# Tuning an antibody Fv against an archaeal OB-fold protein

The target, a tRNA/helicase-type nucleic acid binding OB-fold protein from Thermoproteota: MSESVTKIINLKPGMENINTAVRVLEALGTRTIDTKAGTRTLGEYIVGDDTGRVKLVVWGSKAGSLASGDVVEIRNAWVTVFKGEVQLNAGKNSSIEKLSDDAVPPADAIPDESPKAEGGAMPPRRPRSGGRFGGRGRGRGYR

The starting Fv: VH: QVQLQQPGSELVRPGASVKLSCKASGYTNRLYFFHWVKQRPGQGLEWIGNIDYNEGTTNYNEKFKRKATLTVDTSSNTAYMELSSLTSEDSAVYFCTVGWGEYWGQGTSVTVSS VL: DVVMTQTPLSLPVSLGDQASISCRSSQSVLSSNGNTLLHWYLQKPGQSPKLLIYKVSNRNSGVPDRFSGSGSGTDFTLKISRVEAEDLGVYFCSQNLQNIYTFGGGTKLEIK

Predicted complex (target, then binder):
Amino acid sequence: MSESVTKIINLKPGMENINTAVRVLEALGTRTIDTKAGTRTLGEYIVGDDTGRVKLVVWGSKAGSLASGDVVEIRNAWVTVFKGEVQLNAGKNSSIEKLSDDAVPPADAIPDESPKAEGGAMPPRRPRSGGRFGGRGRGRGYR
Amino acid sequence: QVQLQQPGSELVRPGASVKLSCKASGYTNRLYFFHWVKQRPGQGLEWIGNIDYNEGTTNYNEKFKRKATLTVDTSSNTAYMELSSLTSEDSAVYFCTVGWGEYWGQGTSVTVSS
Amino acid sequence: DVVMTQTPLSLPVSLGDQASISCRSSQSVLSSNGNTLLHWYLQKPGQSPKLLIYKVSNRNSGVPDRFSGSGSGTDFTLKISRVEAEDLGVYFCSQNLQNIYTFGGGTKLEIK
């Protein structure tokens, strides 16, 4: 099988089987959410590559396995939309493997651009130190 | 729409094991917990345990830890419960359900008879 | 372990009556997310349970508005404003903290 790397700015709703290389820019913590499907554990992060930034949600046992500054390859990820924003997801069947630090630009060189929920991406802009896609820590809308 | 399909009945001998199935169809979200619930005739509902559909991790009611074993086969969207060392106390209807019980199977009636 | 206690065990009614069923938990069923994970089900004879009310007071899809749930802390109530024949059966409450179920013992709603 071909193992293509997907750039963050090109993430679109409904994409599956995504392989991407990212730097963890911010670890937003772990939490649980209560849904009709049950109480689920997730970890939230801001990650990026040379094209932009996106929220990463890590479900289940791997929640909390990443720290700010980590450079990783994520395989078999998928894209959802939450509150109108694209987010990248990893779960049990995803792999998260460490890469060399130079595989992804440093945080201050990563553009402050995000993929669009309606299939479009903004042109890259100069990166911002400490940028954040934060939601509040309460778990709603993961149905 | 989600449906949980269970076989209607099983007749088994004391001391044997039985493996019950719960097949989900119409299911588009794979983040559900499957739960198994026992009901003896004329009695209430007793939670046996759950299994995380995606992670495969389990939690058991302590009463059933040595009685029941829960598994999932994600390729067929089927949850399983194996009951071992059957006695007449295991004669009951066994339901599967998901999450907070939005969907329930019709139940499998297990009769343990010598 | 959370123990769920329902009263009454049996509730005889006439059609059109209001019915009220109590459920008490031995400890809080408030999740770390601020949700009170207390749910109500109806099991009609020969059928599986069906979800009526989730998180104390939210009616599940298709449940008539004559069903209402209320409560706080450890004390919860299911009300049926005008009992119809289709409402007869056994009512259960449950808690579901951390995906662990405990069920109440049930309340049989029946015609007197």

Numbering runs sequentially along each chain, and binder residues are marked VH or VL. All structures and binding effects here come from prediction, not from the bench.

The site centers on target residues T32 to R40, two strand segments joined by a loop carrying K36 and A37. VL CDR-L1 surrounds D34, both chains meet K36, and VH covers R40 and reaches S61 and K92. The starting Fv is the first baseline.

## Step 1: VH E55→H, VH W100→F, VL S31→H, VL Q98→E

The predicted hold on the target is far looser. In the baseline, VH E55 hydrogen-bonds to target S61, VH W100 lies along D34 to K36, VL S31 hydrogen-bonds to D34, and VL Q98 grazes T39. The variant has no reliable pose, so its contacts cannot be read.

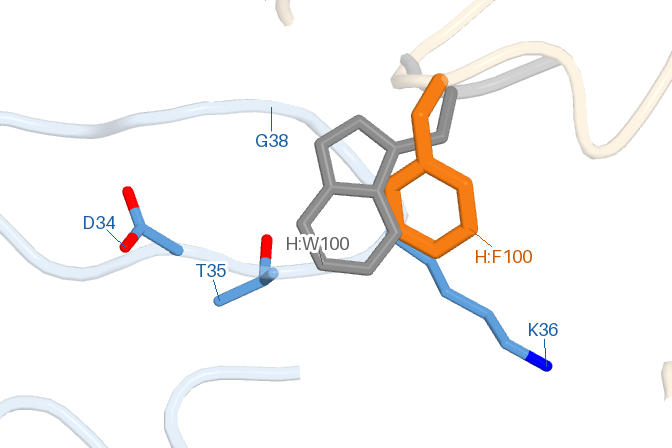
VH W100→F overlaid on the earlier pose near target D34, T35 and K36, with the old side chain gray, the new one orange and target residues blue. Throughout, dashed lines are the polar contacts of just the one model drawn; some don't hold up in repeat predictions, and the text doesn't count them.

## Step 2: VH W100→T, VL Y54→D

With this pair applied, predicted binding is greatly reduced. Both aromatic rings, one in CDR-H3 and one in the VL framework, rest against target K36 in the baseline. No dependable pose emerges, and either change could be responsible.

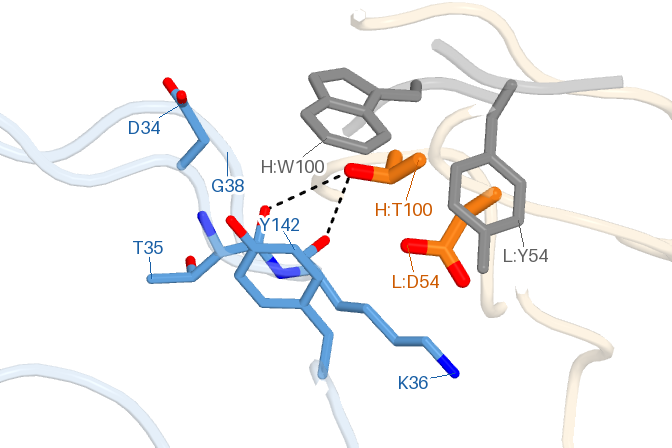
VH W100→T and VL Y54→D with target D34, T35 and K36.

## Step 3: VH E102→S, VL S31→A, VL N35→H, VL Y54→D

This variant shows much weaker modelled binding, with no trustworthy pose. VH E102 and VL Y54 normally give target K36 a salt bridge and a ring to lean on, while VL S31 and N35 hydrogen-bond to D34. Disturbing the partners of both charged residues at once is plausibly too much.

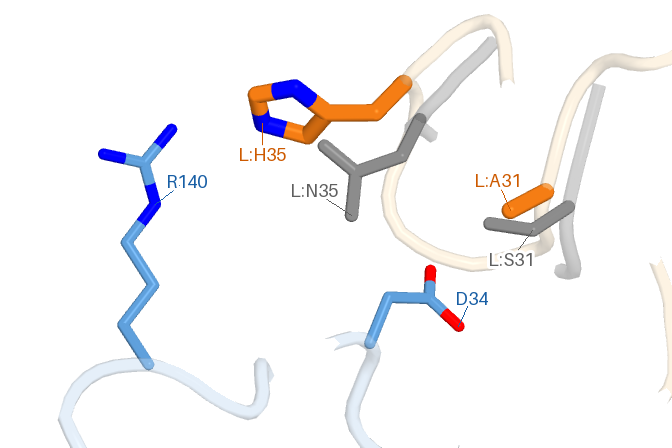
VL N35→H and S31→A overlaid on the earlier pose near target D34.

## Step 4: VH E55→W, VH G99→L, VL G34→Y, VL N99→L

These changes are expected to make the binder far inferior to the baseline. Tryptophan replaces the partner of target S61, and leucine cannot reproduce the side-chain hydrogen bonding of VL N99, which meets the T39 backbone. Both glycines, with little or no target contact, gain bulk. The pose is too uncertain to separate these effects.

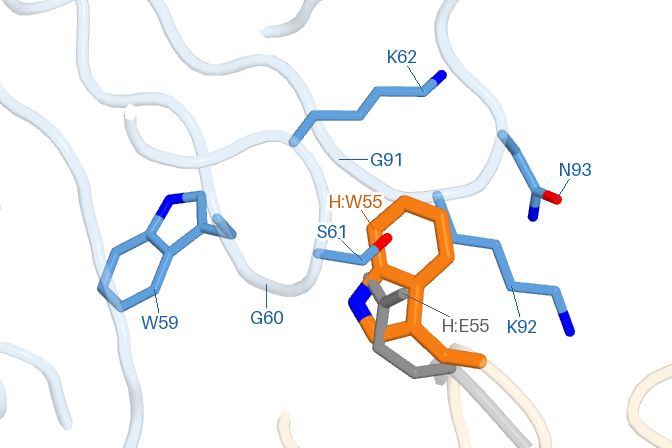
VH E55→W overlaid on the earlier pose near target W59, S61 and K92.

## Step 5: VH Y32→F, VH N54→L

The predicted hold is far tighter, and this becomes the baseline. VH F32 sits against target A37 as the tyrosine did. In CDR-H2, position 54 trades a backbone hydrogen bond to K92 for packing against R40 and W59. Leucine plausibly suits the arginine's aliphatic stem and the tryptophan's ring, though neither change is tested alone.

The pose also shifts. VH R30 meets target W78 and VH E55 takes over the K92 bond, while VL N33 loses a hydrogen bond to T32.

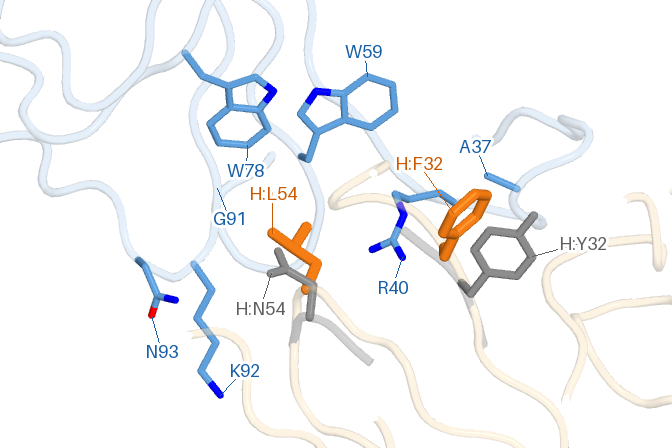
VH N54→L and Y32→F with target A37, R40, W59 and K92.

## Step 6: VH Y27→L, VL Y54→S

With these applied, predicted binding is reduced. VH position 27 has no steady target contact either way. VL S54 loses the tyrosine's packing on target K36, suggesting that the lysine's long side chain benefits from a ring beside it.

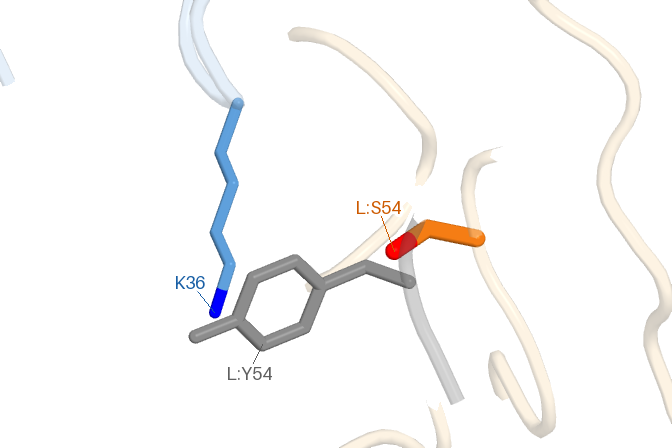
VL Y54→S with target K36.

## Step 7: VH N29→Y, VL N99→Y

This variant shows sharply reduced computed binding and cannot be placed reliably. VH N29 only brushes target A37, but VL N99 in CDR-L3 packs against T39 and hydrogen-bonds to its backbone. A tyrosine may be unable to replace that compact amide.

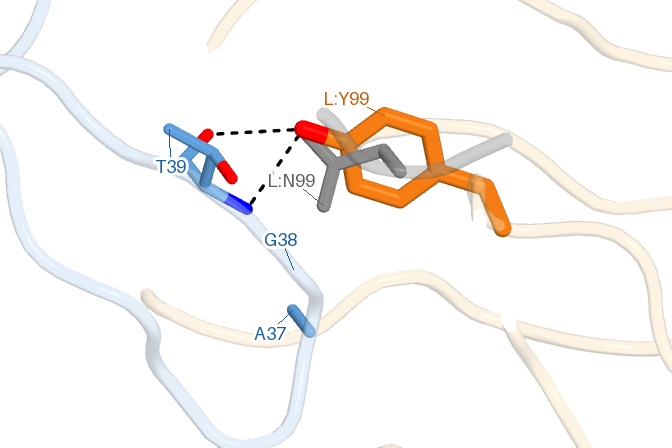
VL N99→Y with target A37, G38 and T39.

## Step 8: VH F33→I, VH D52→E, VH L54→I, VL L37→I

The binder is predicted to be far inferior to the baseline. VH I33 and VL I37 keep their predecessors' contacts, but target R40 loses support. VH E52 hardly reaches it where aspartate made a salt bridge, VH I54 leaves R40 and W59 for W78, and VH L31 stops packing on R40. Even conservative swaps seem able to spoil this fit.

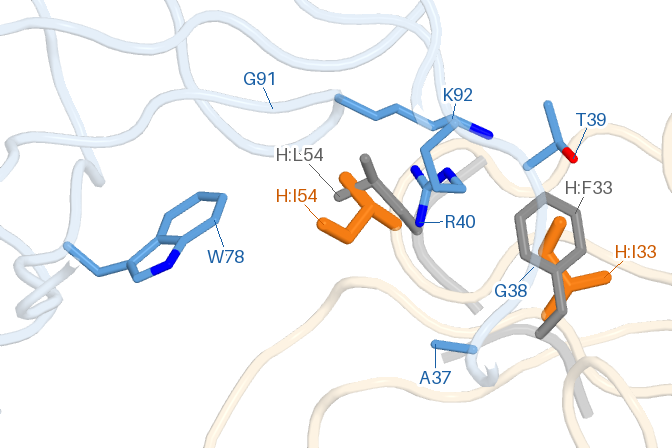
VH L54→I and F33→I with target A37, R40 and W78.

## Step 9: VH E55→H, VH E102→Q, VL S31→R, VL N99→D

The modelled hold is much looser, with no credible pose. These positions serve target S61 and K92, K36, D34 and T39, respectively. Glutamine removes the charge facing K36, and aspartate cannot donate a side-chain hydrogen bond to T39. Arginine complements D34 in charge but may be too long for a serine's place.

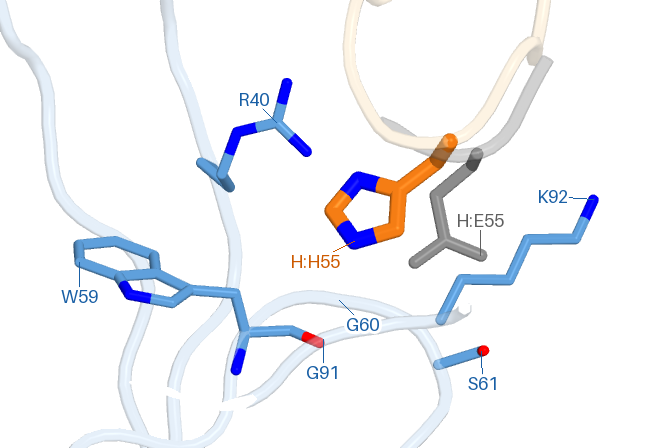
VH E55→H overlaid on the earlier pose near target S61 and K92.

## Step 10: VH D52→N, VL S31→T

With this pair applied, predicted binding falls steeply and the pose becomes uncertain. Asparagine keeps the aspartate's shape but lacks the charge for a salt bridge to target R40. Threonine keeps the hydroxyl facing D34 but adds a methyl group. Together with step 8, this suggests that VH position 52 needs both charge and short reach.

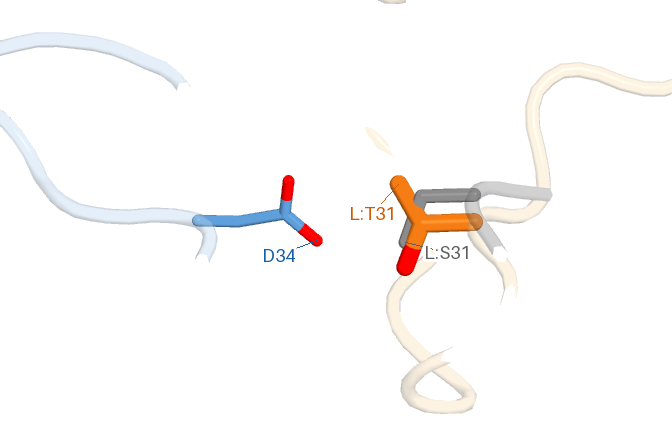
VL S31→T overlaid on the earlier pose near target D34.

## Step 11: VH G56→E, VH T58→A, VH G99→A, VH W100→T

This variant shows improved predicted binding and becomes the baseline. VH E56 gains a hydrogen bond to target N93, where glycine had no steady contact. VH A58 stays off the target and VH A99 touches it only lightly. VH T100 gives up the tryptophan's contacts with D34 and T35, but keeps its K36 contacts and adds a hydrogen bond to that residue's backbone.

As the pose shifts, VL K55 bonds to the target D34 backbone, VH F33 meets G38 and VH E55 packs against S61. VH W100→T also appeared in step 2, so that loss may reflect VL Y54→D or the earlier background.

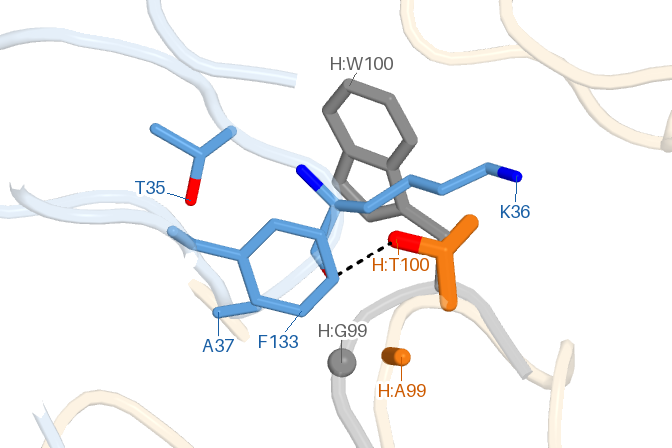
VH W100→T and G99→A near target T35, K36 and A37, with the old binder overlaid on the new pose.

## Step 12: VH T28→N, VL N60→E

These changes are expected to leave the binder far inferior to the baseline. VH position 28 remains off the target. VL position 60 turns its hydrogen bond to target K36 into a salt bridge, and the pose shifts. The contacts do not explain the loss, but an added charge pair evidently guarantees nothing.

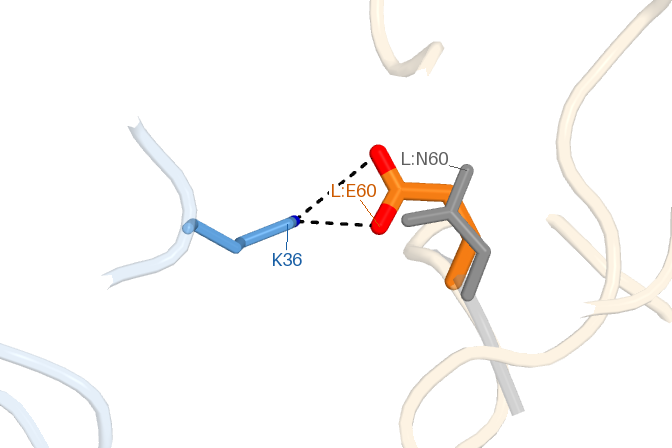
VL N60→E with target K36.

## Step 13: VH G26→N, VH T28→S, VH F32→Y, VH T100→I

The predicted hold is looser. VH positions 26 and 28 make no steady contact, and VH Y32 still meets target A37. VH I100 keeps the backbone pairing and packing with K36 but loses the extra hydrogen bond, so the threonine hydroxyl may matter in this pose. VH A99 gains packing on K36, while VH E55 loses packing on S61.

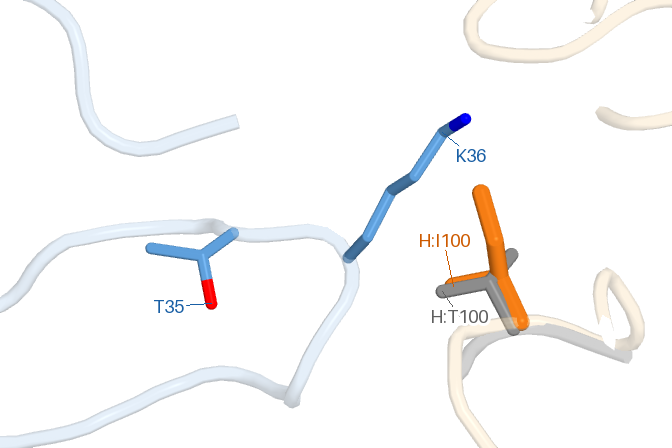
VH T100→I with target T35 and K36.

## Step 14: VH R30→P, VH F32→L, VH E56→D, VL L37→D

With these applied, computed binding is greatly reduced, and no pose is convincing. Proline removes an arginine that now pairs with target E16 and leans on W78. Leucine replaces the ring against A37, and the shorter VH D56 may miss N93. VL D37 could repel target D34.

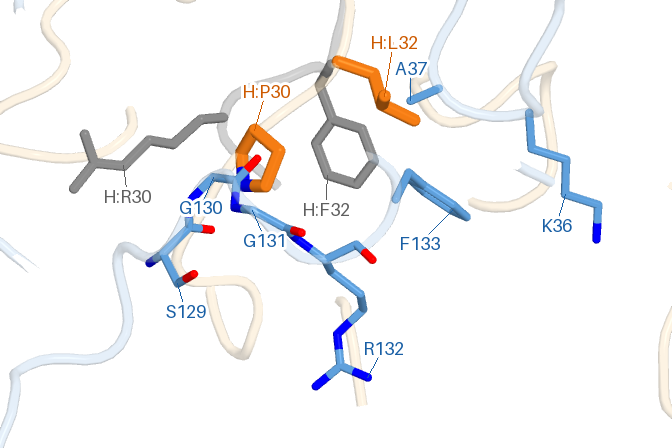
VH R30→P and F32→L overlaid on the earlier pose near target K36 and A37.

## The resulting design

The best design comes from step 11 and carries VH Y32→F, N54→L, G56→E, T58→A, G99→A and W100→T. It is predicted to bind far better than the start, with a confidently modelled interface.

Its sequence: VH: QVQLQQPGSELVRPGASVKLSCKASGYTNRLFFFHWVKQRPGQGLEWIGNIDYLEETANYNEKFKRKATLTVDTSSNTAYMELSSLTSEDSAVYFCTVATGEYWGQGTSVTVSS VL: DVVMTQTPLSLPVSLGDQASISCRSSQSVLSSNGNTLLHWYLQKPGQSPKLLIYKVSNRNSGVPDRFSGSGSGTDFTLKISRVEAEDLGVYFCSQNLQNIYTFGGGTKLEIK

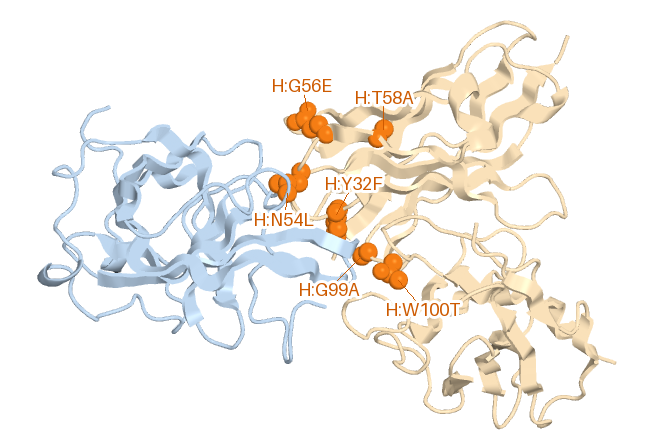
The whole final complex, with the target pale blue, the binder pale orange and side chains that differ from the start as orange spheres.

## What this target wants

The predictions favor close-fitting partners for target D34, K36 and R40, although grouped changes make each preference an inference. D34 suits small, neutral hydrogen-bond donors at VL S31, N33 and N35, with VL L37 alongside. K36 suits an acid at VH E102, a ring at VL Y54, an amide at VL N60 and backbone bonding from VH T100. R40 suits the short acid VH D52, with hydrophobic packing from VH L31, F33 and L54.

Around the edges, the models favor VH R30 by target E16 and W78, VH F32 on A37, glutamates at VH 55 and 56 for S61, K92 and N93, and VL N99 at T39.

They argue against neutralizing the salt-bridging acids, shrinking VL Y54, enlarging the small polar contacts or placing extra acids beside target D34 and K36.